A protein surface that mixes exposed hydrophobic side chains with charged ones poses a double problem: a binder must cover the greasy parts without stranding any charge away from water or a partner. The site considered here, on a carbonic anhydrase from Pleosporales, was of this kind. All structures and outcomes below came from computational prediction, and none was confirmed by experiment.

Target sequence: MSSPGALAVIACNETDSRIDLSRYFNLSAASTKVFKTAGGRTSGAINNIYYADQASRIGMIIVVQHSNCASSAGTTETNIRDDIKALKDSPHVRNDIPIIGYALNTETGQLREVNVPRSAPDAEARRRVLSQMGDFGPFWS

Starting minibinder, 67 residues: QMTIKEFLRFLRKNADKHLSGEDRKEVKEAIDRVEKYIEAGDEEEAIDAMWPLFFLMFRFDLFAKLQ

The two are predicted to dock like this:
């Protein structure tokens, strides 16, 4: 099984030494693209994701935002949920790219997945993407 | 092309072969969550549970090892 495309990581551009993305991502892999923005907010990355997807197909988007971020106005979870919604609503982000949000706790170094409500348009897109990413036959067999 | 169940079996074997400690445990727990939803017939939940598993495959470079 080959990779379903590039991993796009949107992460905070803050230089806090407790934020070590190499713990969670293979940053040297050609298939990993990192987009650093203020607070890890996604509005600053949408155009770059659009162009990266055209050049080398994005297989998954990871949004990482950390606790105690100087650039953050809201809670980490709320910001991540809003940013994932903005990505899904953007006409410049392919609507079948899986998106996962992680809150990074800078005290423990742990990533915690942020639960994002599903939408009806996502359901059919998710089934299609899973089949394509995994090159799977019948899902339930 | 393989079934999702065959994929999960291969991935579990690959985790045992290539990972150890907490990394192996994390991958196996992600696999268990998908299998639990498949057994329950909860397709939407199973699909959603695949995304964290695919992230771990990127993280631990497991896509290449399943060839």
């Amino acid at each position: 099984m080959s990779s379903p495309g590039a991993l796009a990581v949107i992460a905070c551009n803050e230089t806090d030494s407790r934020i070590d993305l190499s713990r969670y991502f293979n940053l040297s892999a050609a298939s990993t693209k990192v987009f650093k923005t203020a607070g890890g907010r996604t509005s600053g990355a949408i155009n770059n994701i659009y162009y990266a997807d055209q050049a080398s197909r994005i297989g998954m988007i990871i949004v990482v935002q950390h606790s105690n971020c100087a650039s953050s106005a809201g809670t980490t979870e709320t910001n991540i949920r809003d940013d994932i919604k903005a990505l899904k609503d953007s006409p410049h982000v392919r609507n079948d790219i899986p998106i996962i949000g992680y809150a990074l706790n800078t005290e423990t170094g742990q990533l915690r997945e942020v639960n994002v409500p599903r939408s009806a348009p996502d359901a059919e897109a998710r089934r299609r993407v899973l089949s394509q990413m995994g090159d799977f036959g019948p899902f339930w067999s | 092309q393989m079934t999702i169940k065959e994929f999960l079996r291969f991935l579990r074997k690959n985790a045992d072969k290539h990972l150890s400690g907490e990394d192996r445990k994390e991958v196996k727990e992600a696999i268990d969550r998908v299998e639990k939803y498949i057994e329950a017939g909860d397709e939407e939940e199973a699909i959603d549970a695949m995304w964290p598993l695919f992230f771990l495959m990127f993280r631990f470079d497991l896509f290449a090892k399943l060839q």

The binder met the target mainly through its third helix. Each variant was compared with its parent sequence, the best design up to that point.

The mutation F58Y was predicted to be helpful. In the third helix, Phe58 had rested against target Pro4, Leu7 and Met60. Tyrosine kept those contacts, reached target Ser3 and formed a hydrogen bond to the backbone of Gly5, probably adding a polar anchor without sacrificing ring packing. This variant became the parent sequence.

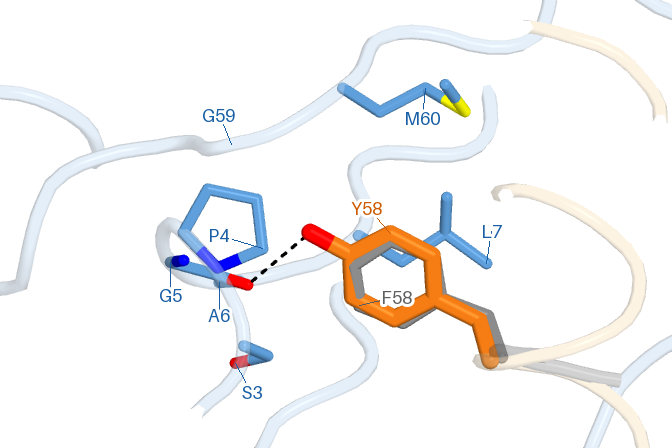
F58Y near target Pro4, Gly5, Leu7 and Met60, with the old side chain gray, the new one orange and target residues blue. Here and below, any dashes link polar atoms that lie close in one sampled model; the discussion ignores those that don't recur across predictions.

M50F/W51E scored below the parent sequence. Binder Phe50 added target Phe139 to an existing contact with Leu130. Its neighbour Trp51 had covered a broad hydrophobic patch; glutamate made a salt bridge to target Arg126 but gave up Met60, Val129, Leu130 and Met133. Either the lost coverage or the rigid ring at position 50 could have been responsible.

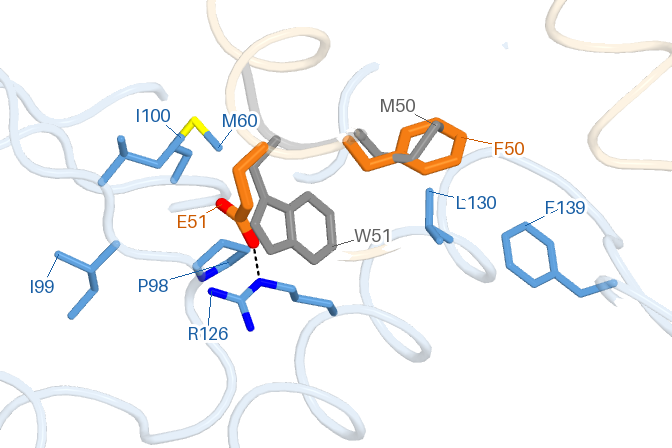
M50F/W51E with target Met60, Ile100, Arg126, Leu130 and Phe139.

Predicted binding was weaker for F7E/E45Q. In the first helix, Glu7 still touched target Met1 and Phe136, but offered these nonpolar groups a charge in place of a ring. In the third helix, Gln45 lost the salt bridge to target Arg118. Both changes were plausibly costly.

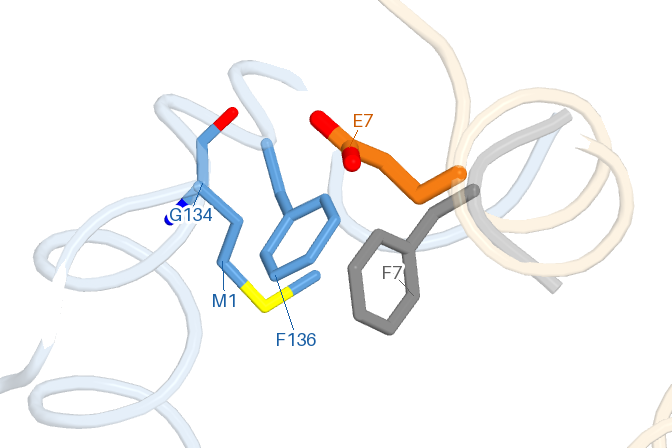
F7E beside target Met1, Gly134 and Phe136.

E44D was predicted to be harmless, and the parent sequence was retained. Near the start of the third helix, Glu44 had paired with target Arg126 and Arg127 and leaned on Arg118. The shorter aspartate kept only the Arg126 bridge, suggesting that the extra reach mattered little.

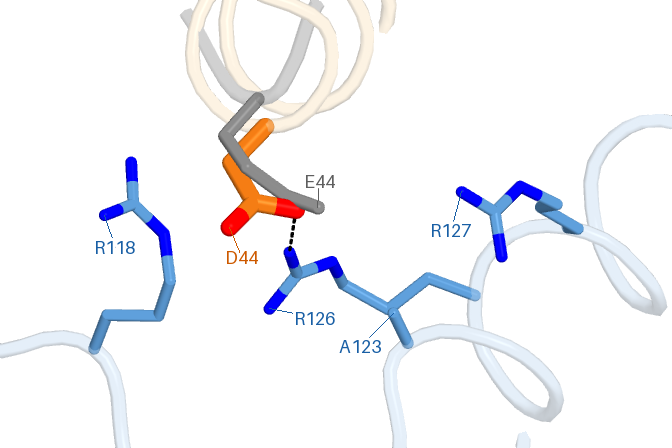
E44D among target Arg118, Arg126 and Arg127.

With W51E/P52R, the modelled interaction became much stronger. Binder Glu51 again exchanged broad packing for a salt bridge to target Arg126, this time keeping Leu130. Binder Pro52 had scarcely reached the target, whereas Arg52 lay against target Ile100 and paired with Glu113. Removing a proline may also have regularized the helix. The two mutations were carried forward together.

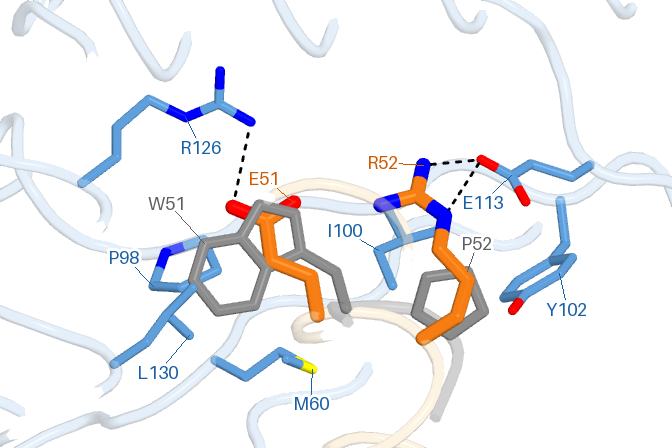
W51E/P52R with target Ile100, Glu113, Arg126 and Leu130.

E44D/R59K scored about level with the new parent sequence and was not adopted. Binder Asp44 touched target Arg118 but lost the salt bridges to it and to Arg126. Farther along the helix, Lys59 stayed against target Tyr24 without arginine's hydrogen bond to the Arg23 backbone. These polar links appeared dispensable.

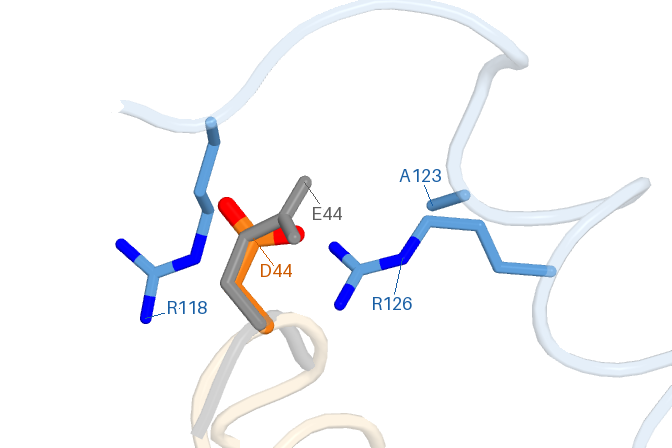
E44D near target Arg118, Ala123 and Arg126.

I47Y was predicted to be very harmful. Ile47, in the third helix, had fitted against target Ala123, Arg126 and Arg127. Tyrosine left Ala123 and reached Leu130 and Phe139, while binder Glu43 lost its bridge to target Arg127 and binder Ile38 its backbone hydrogen bond to target Trp140. The larger ring may have displaced its surroundings.

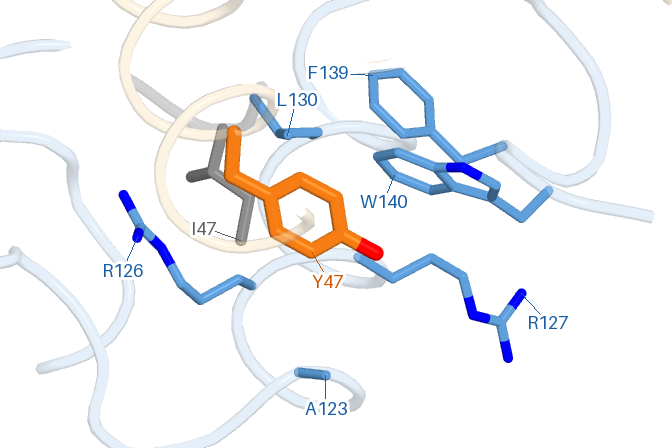
I47Y with target Ala123, Arg126, Arg127, Leu130 and Phe139.

The R52H/F54M variant was predicted to bind worse. Binder His52, shorter than arginine and usually uncharged, lost the salt bridge to target Glu113. Binder Met54 kept target Leu130 and Met133 but traded Phe136 for Pro4 and Met60. The missing ion pair was a plausible cause, although the two effects could not be separated.

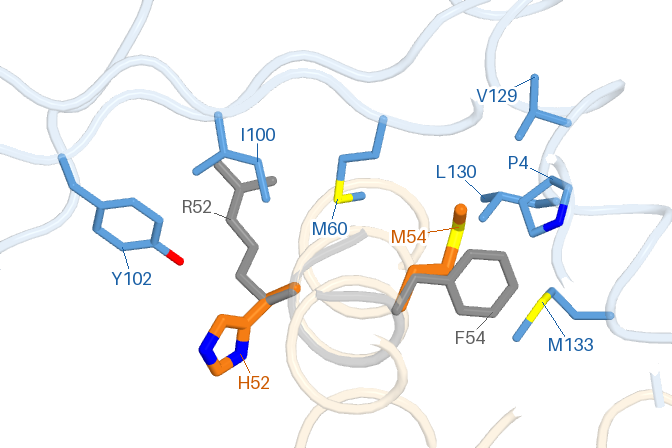
R52H/F54M with target Met60, Ile100, Tyr102, Leu130 and Met133.

Q1N left predicted binding essentially unchanged and was set aside. The binder's terminal glutamine had lain against target Asp135 and Phe136, whereas asparagine only grazed Gly137. Packing at this chain end seemed to contribute little.

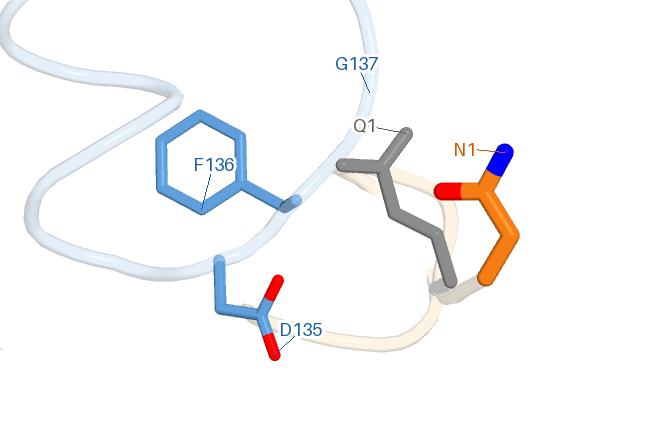
Q1N beside target Asp135, Phe136 and Gly137.

F54W weakened the modelled interaction. Tryptophan preserved the third helix's contacts with target Leu130, Met133 and Phe136, and added Gly134 and a hydrogen bond to the Leu130 backbone. Apart from binder Glu43 leaving target Ala123, the contacts offered no explanation.

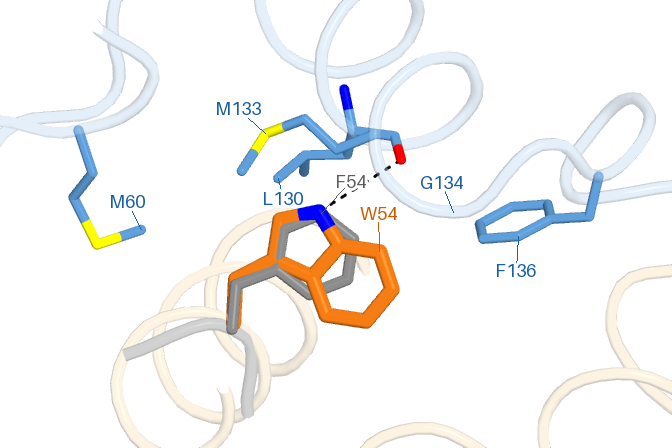
F54W against target Leu130, Met133, Gly134 and Phe136.

M50V was predicted to be harmful. Binder Met50 had reached target Leu130, Phe136 and Phe139, but valine made no consistent contact. Its short, branched side chain probably could not span the gap.

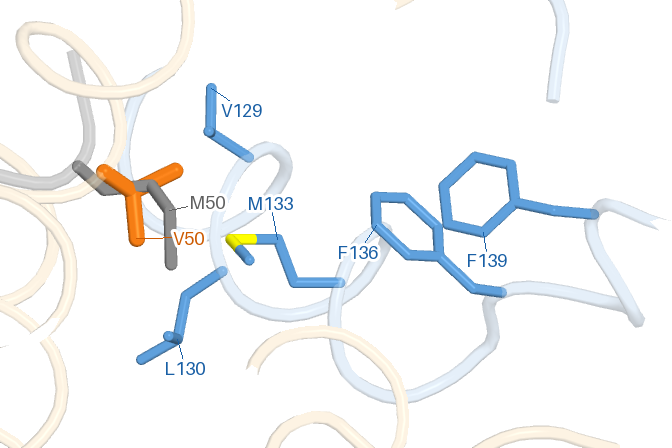
M50V facing target Leu130, Phe136 and Phe139.

F7Y/E44D scored above the parent sequence and replaced it. Binder Tyr7 kept the ring contact with target Phe136 and added Gly134, while binder Asp44 held the bridge to target Arg118 and lost that to Arg126. The earlier neutral results with E44D pointed toward tyrosine as the source of the gain, but F7Y was not tested alone.

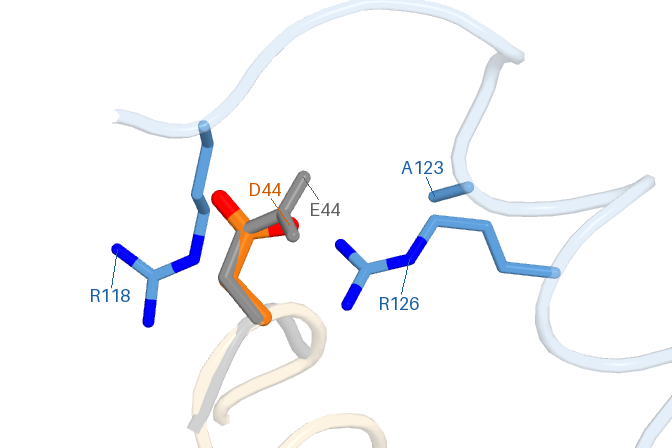
E44D alongside target Arg118, Ala123 and Arg126.

Predicted binding was far weaker with E43Q/E51G, which removed two acids from the third helix. Position 43 lost its bridge to target Arg127 and its packing with Ala123 and Trp140; position 51 lost its bridge to target Arg126 and its packing with Pro98 and Leu130. Poorer charge matching probably contributed, and glycine may also have loosened the helix.

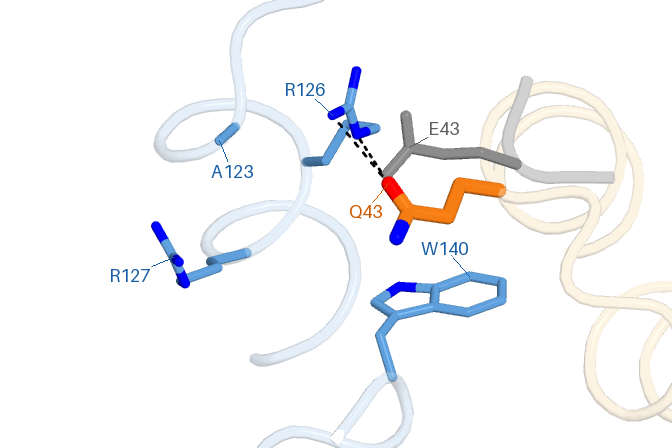
E43Q with target Ala123, Arg126, Arg127 and Trp140.

The reversion R52P scored far below the parent sequence. Proline touched target Ile100 and Glu113 but could not reproduce arginine's salt bridge. This single mutation showed how much the prediction depended on binder Arg52, whether through its charge, its more helix-compatible backbone or both.

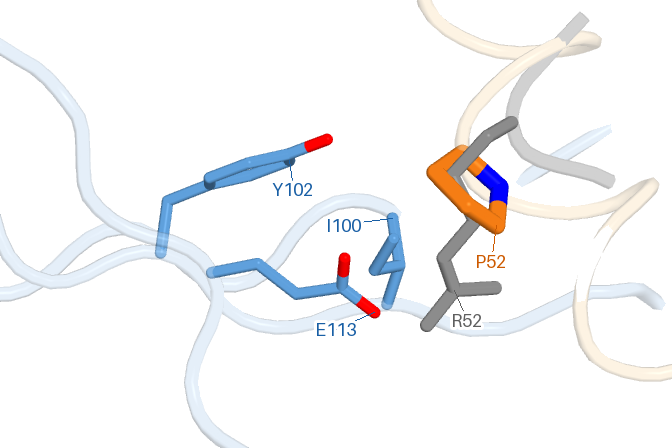
R52P opposite target Ile100, Tyr102 and Glu113.

F63L was predicted to bind much worse. In the loop after the third helix, both side chains touched target Pro4, so local contacts did not explain the result. Distant bridges from binder Glu43 to target Arg127 and from binder Asp44 to target Arg118 disappeared, perhaps reflecting a shift of the whole binder.

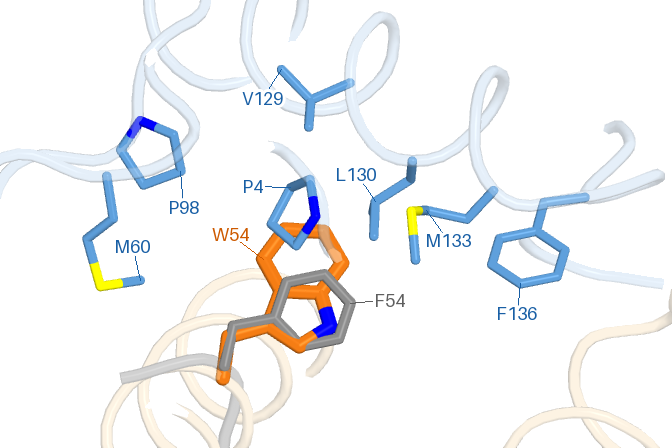
F63L next to target Pro4.

For Q1G/F54W, the modelled interaction became weaker. Binder Gly1 lost a hydrogen bond to target Asp135 and the contact with Phe136. Binder Trp54 added target Pro4 and Val129 to Leu130 and Met133. As with F54W alone, wider contact brought no benefit, though glycine may have shared the cost here.

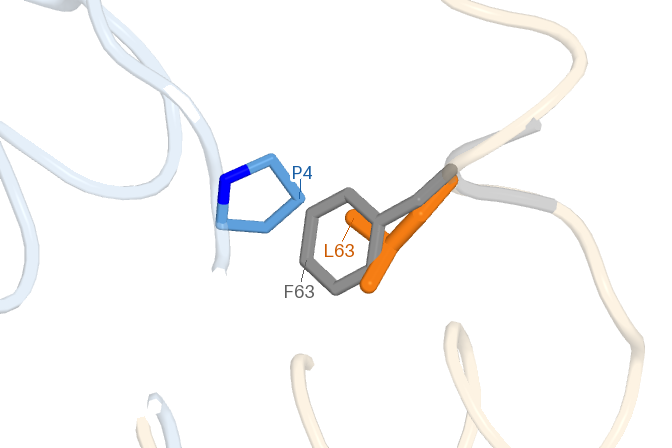
F54W among target Pro4, Val129, Leu130 and Met133.

Q1G/R52P was predicted to be strongly harmful. Binder Gly1 again gave up the hydrogen bond to target Asp135, and binder Pro52 the bridge to target Glu113. Since R52P alone had caused a large decline, it probably accounted for much of this one.

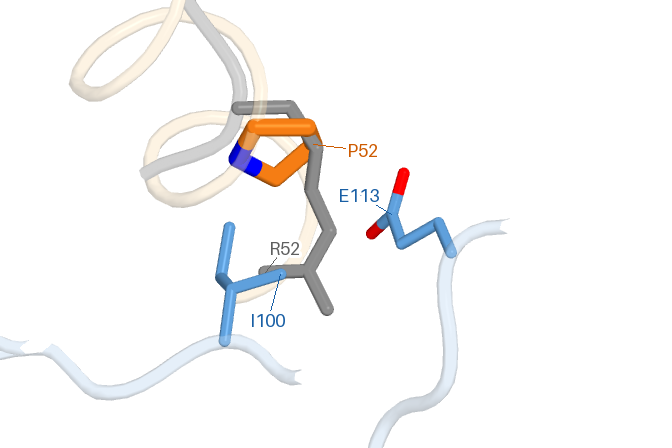
R52P beside target Ile100 and Glu113.

The best design overall was therefore F7Y/E44D/W51E/P52R/F58Y. Its interface was modelled with confidence, and it was predicted to bind far better than the starting design.

Final sequence: QMTIKEYLRFLRKNADKHLSGEDRKEVKEAIDRVEKYIEAGDEDEAIDAMERLFFLMYRFDLFAKLQ

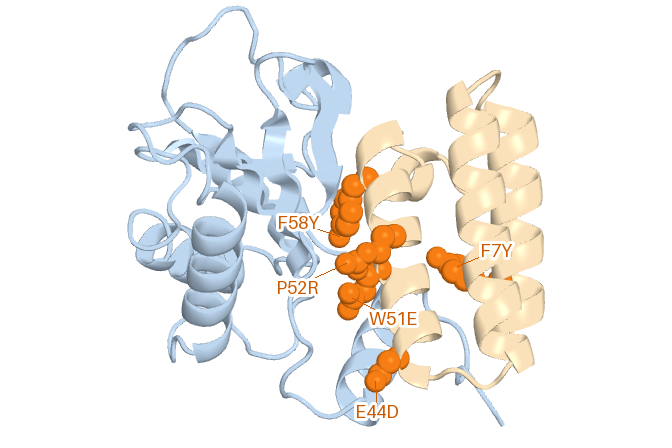
The final complex, with the target pale blue, the binder pale orange and side chains that differ from the start as orange spheres.

For this target, the predictions favored a helix that matched the charges across from it: acids at binder positions 43, 45, 48 and 51 facing target Arg118, Arg126 and Arg127, and arginine at 52 facing target Glu113. Either acid served at binder position 44, and positions 1 and 59 tolerated conservative changes. Binder Glu51 was adopted only together with Arg52.

On the nonpolar surface, they favored a compact isoleucine at binder position 47, a long methionine at 50, and phenylalanine at 54 and 63. Tyrosine suited position 58, where it could hydrogen bond to the target backbone, and probably position 7, beside target Phe136. They disfavored larger rings at binder positions 47 and 54, smaller side chains at 50 and 63, proline at 52, and combinations that removed the acids at 43, 45 or 51.